The target was a 4Fe-4S ferredoxin from Chromatiaceae: MYYAAEVEAKLCSGCALCAMGCPDPNVIAYCEDSEAVTVDQKRCKGCGICITLCKKDAMSVRQVDLNA

The starting design was an 81-residue minibinder: PSKNDTKRLIRLYRDRVRTIVEDSGKLDDDEVREHYDDPMIKFDMMIRYVDDNEDPEDLSEDTVRMIGRAHIDRIEEVINQ

The site centred on target Met20, in a largely nonpolar patch with Leu17, Gly21 and Leu53, beside a target loop carrying Pro23, Asp24 and Pro25. The binder covered it with helices 2 and 3, while the loop between them reached target Leu17. All structures and outcomes here were computed rather than measured, so every effect on binding is a prediction. Each design was made from the best one so far, called the parent, and compared with it.

## Design 1: position 42

The replacement p.Lys42Phe changed a helix 2 lysine that lay against target Ala19 and Met20 and hydrogen-bonded to the backbone of Ala19, Cys22 and Asp24. The variant was predicted to lose affinity and was dropped. Phenylalanine kept the packing without the hydrogen bonds, and binder Met46 and Leu59 lost touch with target Met20 and Leu17, respectively. A rigid ring may have fitted poorly where a flexible chain had been.

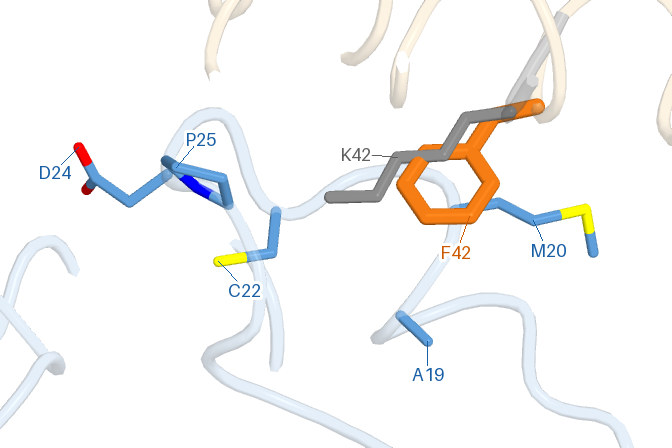
Binder p.Lys42Phe, with the old side chain gray, the new one orange, and target residues including Ala19, Met20, Cys22 and Asp24 blue. Here and below, any dashes link polar atoms that lie close in one sampled model; the text follows the consensus of the predictions, so the two can differ.

## Design 2: positions 35, 46, 71 and 74

In p.His35Trp/p.Met46Val/p.His71Gly/p.Arg74Glu, the original His35 and Arg74 held target Asp24 by a hydrogen bond and a salt bridge, Met46 touched target Met20, and His71 bonded to its backbone. Predicted affinity declined sharply, and the parent stayed. The variant could not be placed reliably on the target. A carboxylate facing target Asp24 and a glycine within a helix were both plausible liabilities.

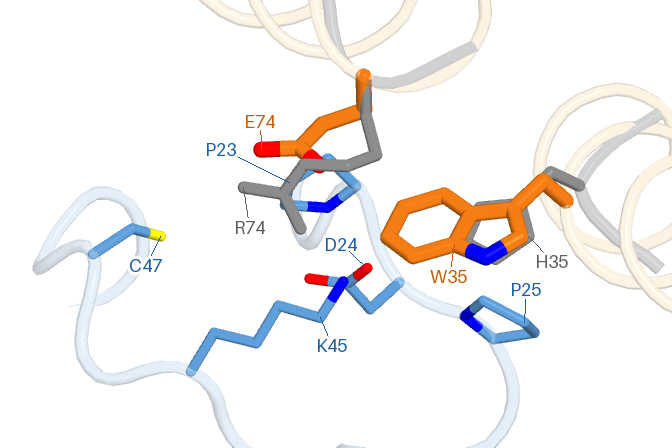
Binder p.Arg74Glu and p.His35Trp, laid onto the parent's pose near target Pro23, Asp24, Pro25 and Lys45.

## Design 3: positions 49, 58, 67 and 70

Before p.Tyr49Glu/p.Asp58Gln/p.Ile67Tyr/p.Ala70Trp, the tyrosine met target Met20, the aspartate Leu17, and the isoleucine Gly21 and Leu53, while the alanine grazed Gly21, Pro23 and Ile49. Modelled binding worsened greatly, and none was kept. Binder Tyr67 spread onto target Leu17 and Met20, and Trp70 reached target Ile49. The added contacts did not explain the loss; crowding, or the new charge beside target Met20, might have.

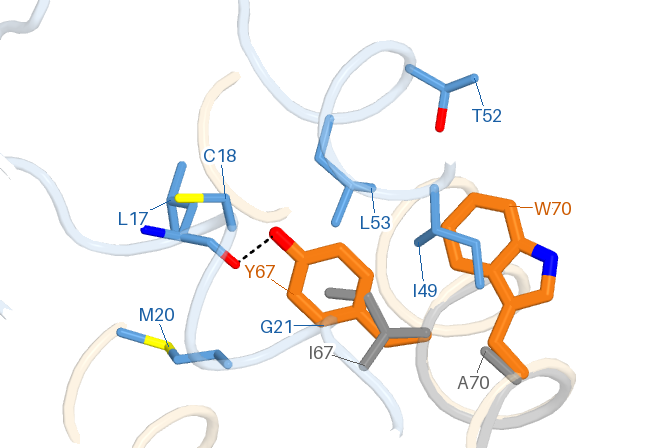
Binder p.Ile67Tyr and p.Ala70Trp with target Leu17, Met20, Gly21, Ile49 and Leu53.

## Design 4: positions 4, 39, 55 and 58

Of the residues changed by p.Asn4Arg/p.Pro39Ala/p.Asp55Asn/p.Asp58Pro, only Asp58 steadily touched the target, at Leu17. In predicted binding, this was an improvement, and it became the parent. Binder Pro58 lay against target Leu17, Leu53 and Lys55, and Glu34 gained a hydrogen bond to target Asn26, although His35 lost its bond to target Asp24. Proline may have suited the nonpolar patch and stiffened the loop, while removing another may have steadied helix 2, but no replacement was isolated.

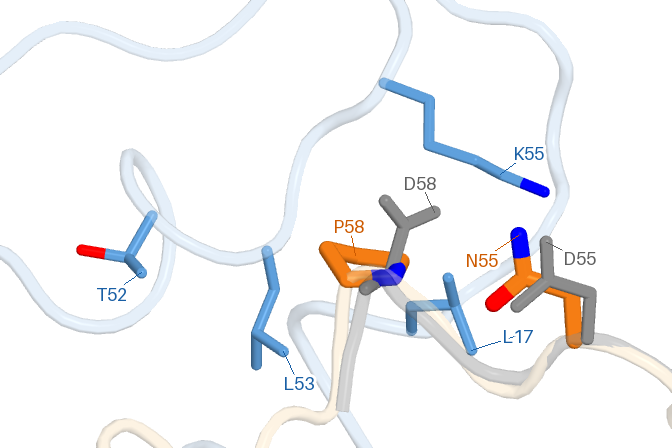
Binder p.Asp58Pro and p.Asp55Asn near target Leu17, Leu53 and Lys55, with the old binder laid onto the new pose.

## Design 5: position 66

The replacement p.Met66Leu altered a helix 3 residue that now rested on target Ile49. The variant was expected to keep the parent's affinity, and methionine stayed. Leucine made the same contact, suggesting that either nonpolar chain could serve.

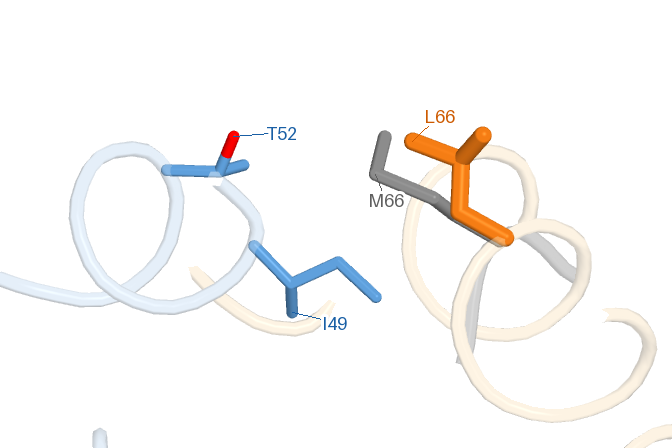
Binder p.Met66Leu with target Ile49 and Thr52.

## Design 6: position 41

With p.Ile41Arg, the change fell on a helix 2 residue that had no lasting target contact. Computed affinity improved, and this design became the parent. Arginine made no lasting contact either. Elsewhere, binder His35 regained target Asp24 and Pro56 settled on target Ser13 and Cys15, while Glu34 lost its hydrogen bond and Pro58 left target Leu53 and Lys55. The benefit was presumably indirect, perhaps because arginine suited a solvent-facing helical position better.

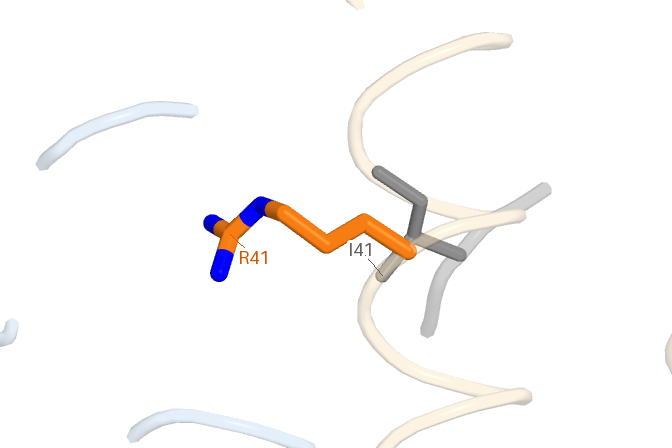
Binder p.Ile41Arg, with no target residue near enough to be drawn.

## Design 7: position 56

Next, p.Pro56Tyr replaced the loop proline lying on target Ser13 and Cys15. Binding worsened in the prediction, so proline was retained. Tyrosine found no stable partner, and binder Leu59 and Ala70 came away from target Leu17 and Ile49. The compact, constrained proline probably helped hold the loop against the target.

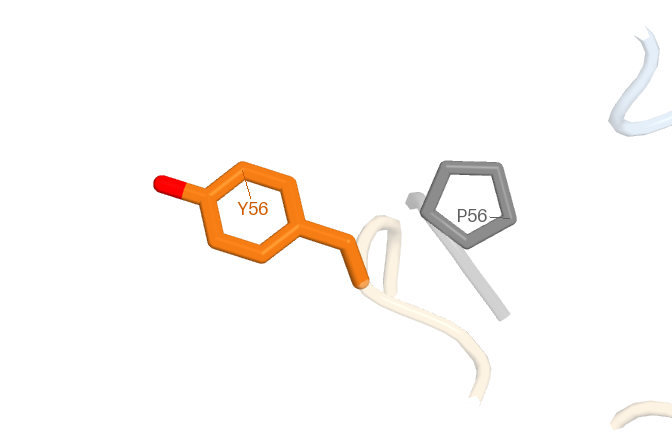
Binder p.Pro56Tyr, with the old binder laid onto the new pose and no target residue close enough to draw.

## Design 8: positions 42, 66, 70 and 74

Before p.Lys42Arg/p.Met66Gln/p.Ala70Val/p.Arg74Met, the lysine bonded to the backbone of target Cys22 and Asp24, the methionine touched Thr52 and Leu53, the alanine touched Ile49, and the arginine paired with Asp24. For predicted binding this was a step backward, and it was set aside. Binder Arg42 kept the backbone bonds and added one to target Ala19, Gln66 bonded to target Thr52, and Val70 reached target Pro23. Met74 could not form the salt bridge, a loss that may have outweighed those additions.

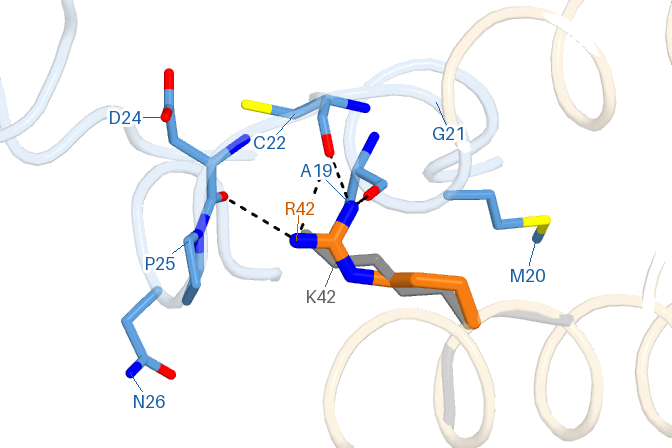
Binder p.Lys42Arg with target Ala19, Met20, Cys22 and Asp24.

## Design 9: positions 4, 35, 65 and 66

The set p.Arg4Glu/p.His35Tyr/p.Arg65Glu/p.Met66Ile changed two arginines without steady target contacts, the histidine on target Asp24 and Pro25, and the methionine on target Thr52 and Leu53. The variant was predicted to lose much affinity and was discarded. Binder Tyr35 still bonded to target Asp24, but Ile66 held only target Leu53, and binder Pro56 lost its contacts. The two charge reversals might also have been unfavorable against a target rich in acidic residues.

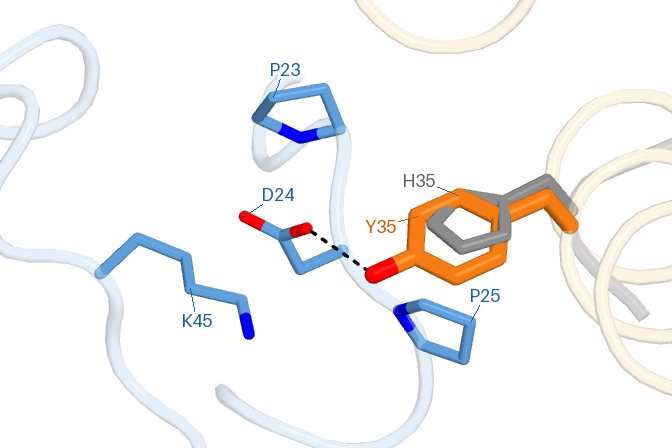
Binder p.His35Tyr with target Pro23, Asp24, Pro25 and Lys45.

## Design 10: positions 34, 45, 59 and 67

In p.Glu34Lys/p.Met45Glu/p.Leu59Phe/p.Ile67Leu, the outgoing residues touched, in order, target Pro25, Met20, Leu17, and Gly21 with Leu53. Modelled affinity fell steeply, leaving the parent in place. Binder Phe59 packed more widely, but Lys34 approached the like charge of target Arg43, Glu45 put a carboxylate against target Met20, and Leu67 traded target Leu53 for Ile49. Any of those three changes could have been costly.

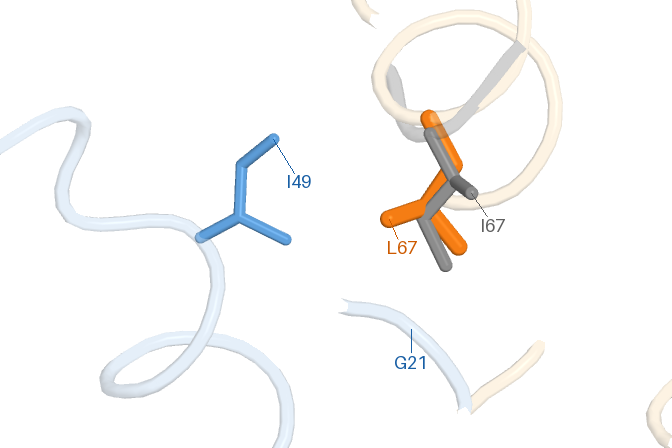
Binder p.Ile67Leu near target Gly21 and Ile49, with the old binder laid onto the new pose.

## Design 11: positions 34, 38, 42 and 57

The replacements p.Glu34Asp/p.Asp38Asn/p.Lys42His/p.Glu57Gly involved two acids resting on target Pro25, the lysine bonded to the target backbone, and a loop glutamate that touched target Cys15 and paired with Lys56. Computed binding worsened severely, and the parent stood. No dependable arrangement of the complex emerged, so the lost salt bridge, a looser loop and a ring at position 42 remained only possible causes.

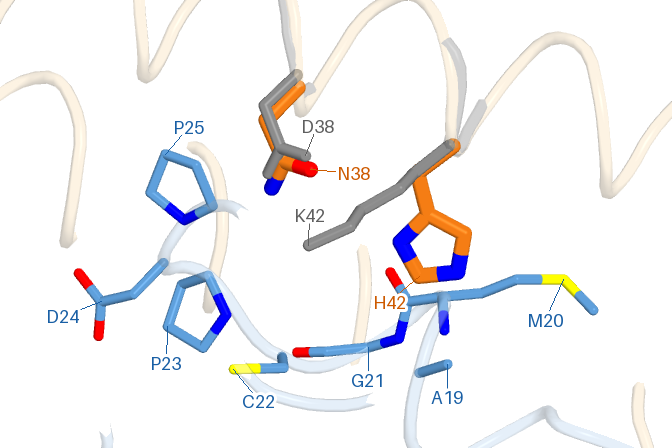
Binder p.Lys42His and p.Asp38Asn, laid onto the parent's pose beside target Ala19 through Pro25.

## Design 12: positions 35, 58, 69 and 71

Before p.His35Tyr/p.Pro58Asp/p.Arg69Asp/p.His71Phe, binder His35 bonded to target Asp24, Pro58 brushed target Leu17, Arg69 had no regular partner, and His71 bonded to the target Met20 backbone while touching Pro23. The result was a large step backward in predicted binding and was not kept. Binder Tyr35 preserved its hydrogen bond, whereas Phe71 packed along target Gly21 to Pro23 without one. The binder loop also left target Ser13 and Cys15, and both losses probably contributed.

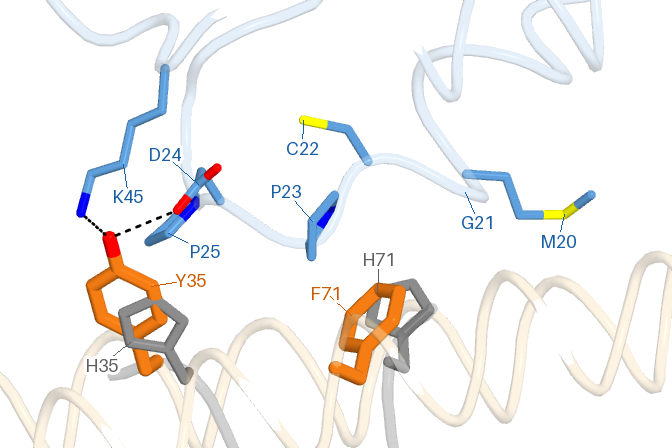
Binder p.His71Phe and p.His35Tyr with target Met20 through Pro25 and Lys45.

## Design 13: position 71

Here p.His71Phe was made alone, replacing the histidine that bonded to the target Met20 backbone. The variant was predicted to lose affinity, though less than design 12, and histidine stayed. Phenylalanine again covered target Gly21 to Pro23, while binder Pro56 lost its contacts and Glu57 its salt bridge. Extra packing apparently could not compensate for the lost hydrogen bond and loop contacts.

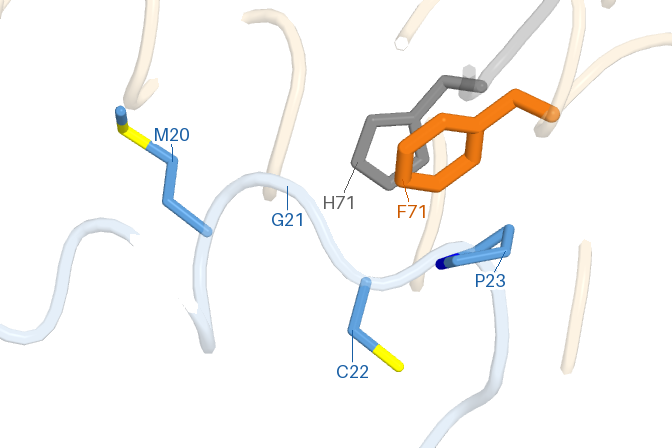
Binder p.His71Phe with target Met20, Gly21, Cys22 and Pro23.

## Design 14: positions 57, 66, 67 and 71

The set p.Glu57Leu/p.Met66Ser/p.Ile67Ala/p.His71Tyr replaced the partner of target Lys56, both residues on target Leu53, and the histidine bonded to target Met20. Expected affinity declined greatly, and the parent remained. Binder Tyr71 bonded to the backbone of target Met20 and Cys22, but Leu57 had no steady contact, and Ser66 and Ala67 no longer reached target Leu53. Thinner nonpolar packing and the missing salt bridge were likely causes.

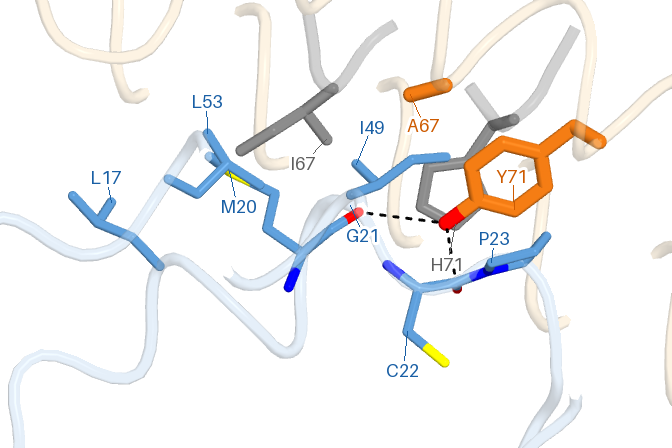
Binder p.His71Tyr and p.Ile67Ala with target Met20, Gly21, Cys22, Ile49 and Leu53.

## Design 15: position 67

The replacement p.Ile67Val trimmed one carbon from the side chain on target Gly21 and Leu53. Predicted binding worsened sharply, so isoleucine was kept. Valine touched the same residues, which left the size of the loss unexplained locally. Binder Pro56 left target Ser13 and Cys15, and Ala70 left target Ile49, suggesting that isoleucine helped set how the whole binder sat.

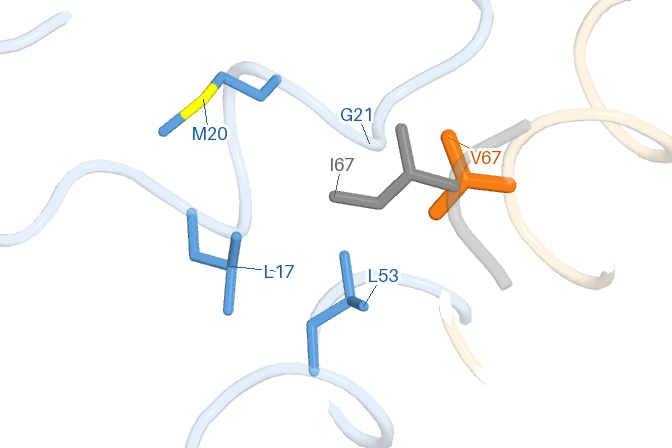
Binder p.Ile67Val with target Leu17, Met20, Gly21 and Leu53.

## Design 16: position 42

With p.Lys42Met, an uncharged chain replaced the lysine that lay on target Met20 and bonded to the backbone of Cys22 and Asp24. In modelled binding this was neither a gain nor a loss, and lysine stayed. Methionine kept the packing without the hydrogen bonds. Those bonds therefore seemed dispensable, and the trouble with phenylalanine, albeit in an earlier parent, was more likely its shape.

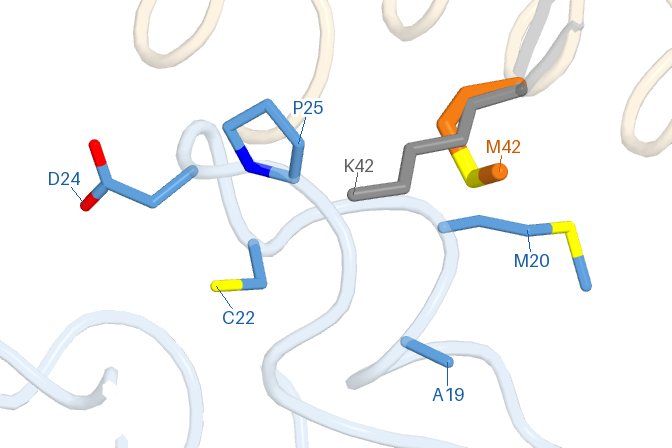
Binder p.Lys42Met with target Ala19, Met20, Cys22 and Asp24.

## Design 17: position 45

The replacement p.Met45Ile changed another helix 2 residue lying against target Met20. The variant was predicted to match the parent's affinity and was not adopted. Isoleucine preserved the contact, so this position appeared to tolerate a different nonpolar shape.

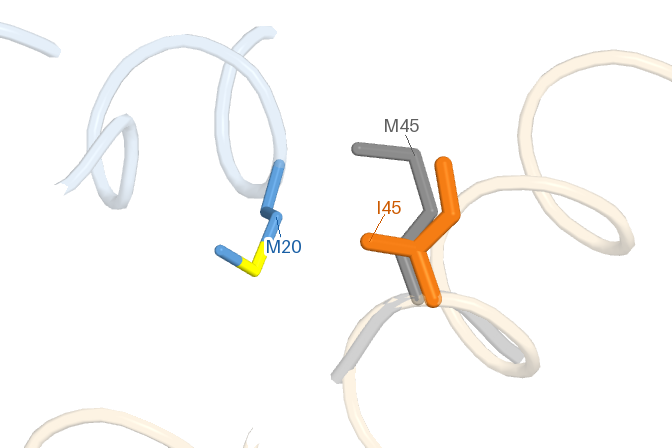
Binder p.Met45Ile with target Met20.

## The resulting binder

Design 6 was the best overall, carrying p.Asn4Arg/p.Pro39Ala/p.Ile41Arg/p.Asp55Asn/p.Asp58Pro. It was predicted to bind far better than the starting design, with a confidently modelled interface.

Its sequence was: PSKRDTKRLIRLYRDRVRTIVEDSGKLDDDEVREHYDDAMRKFDMMIRYVDDNENPEPLSEDTVRMIGRAHIDRIEEVINQ

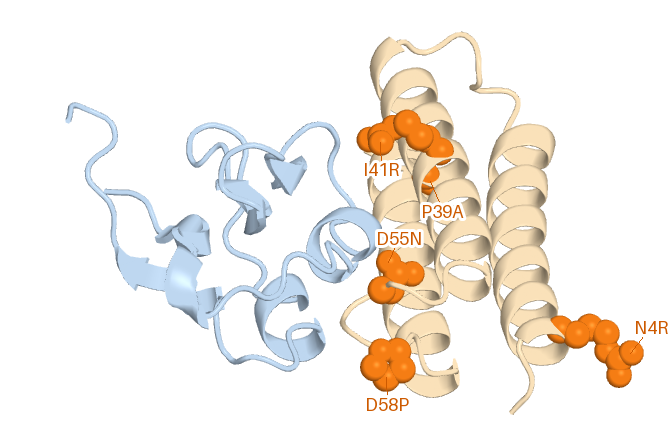
The whole final complex, with the target pale blue, the binder pale orange, and side chains that differ from the start as orange spheres.

The predictions favored a nonpolar core fitted around target Leu17, Met20, Gly21 and Leu53. Binder Lys42, Met45, Met46 and Tyr49 gathered around target Met20, Leu59 covered target Leu17, and Met66 and Ile67 covered target Leu53. Position 67 appeared especially demanding, since even valine was a poor substitute for isoleucine. Position 45 accepted isoleucine, 66 accepted leucine, and 42 did best with a flexible, unbranched chain, lysine or methionine.

Around that core, the models favored binder His71 bonded to the target Met20 backbone and Pro56 resting on target Ser13 and Cys15. The best design also paired binder His35 and Arg74 with target Asp24, Glu57 with target Lys56, and Glu34 and Asp38 with target Pro25, though these positions were changed only in combinations. Arg41 helped without steadily touching the target, so positions outside the interface deserved attention too.

The predictions argued against aromatic rings at binder positions 42 and 56, phenylalanine at 71 and a shorter chain at 67. Less certainly, they disfavored acids against target Met20 and new like-charge pairs at the rim. Additional contacts alone were a poor guide, because several designs gained them and still lost predicted affinity.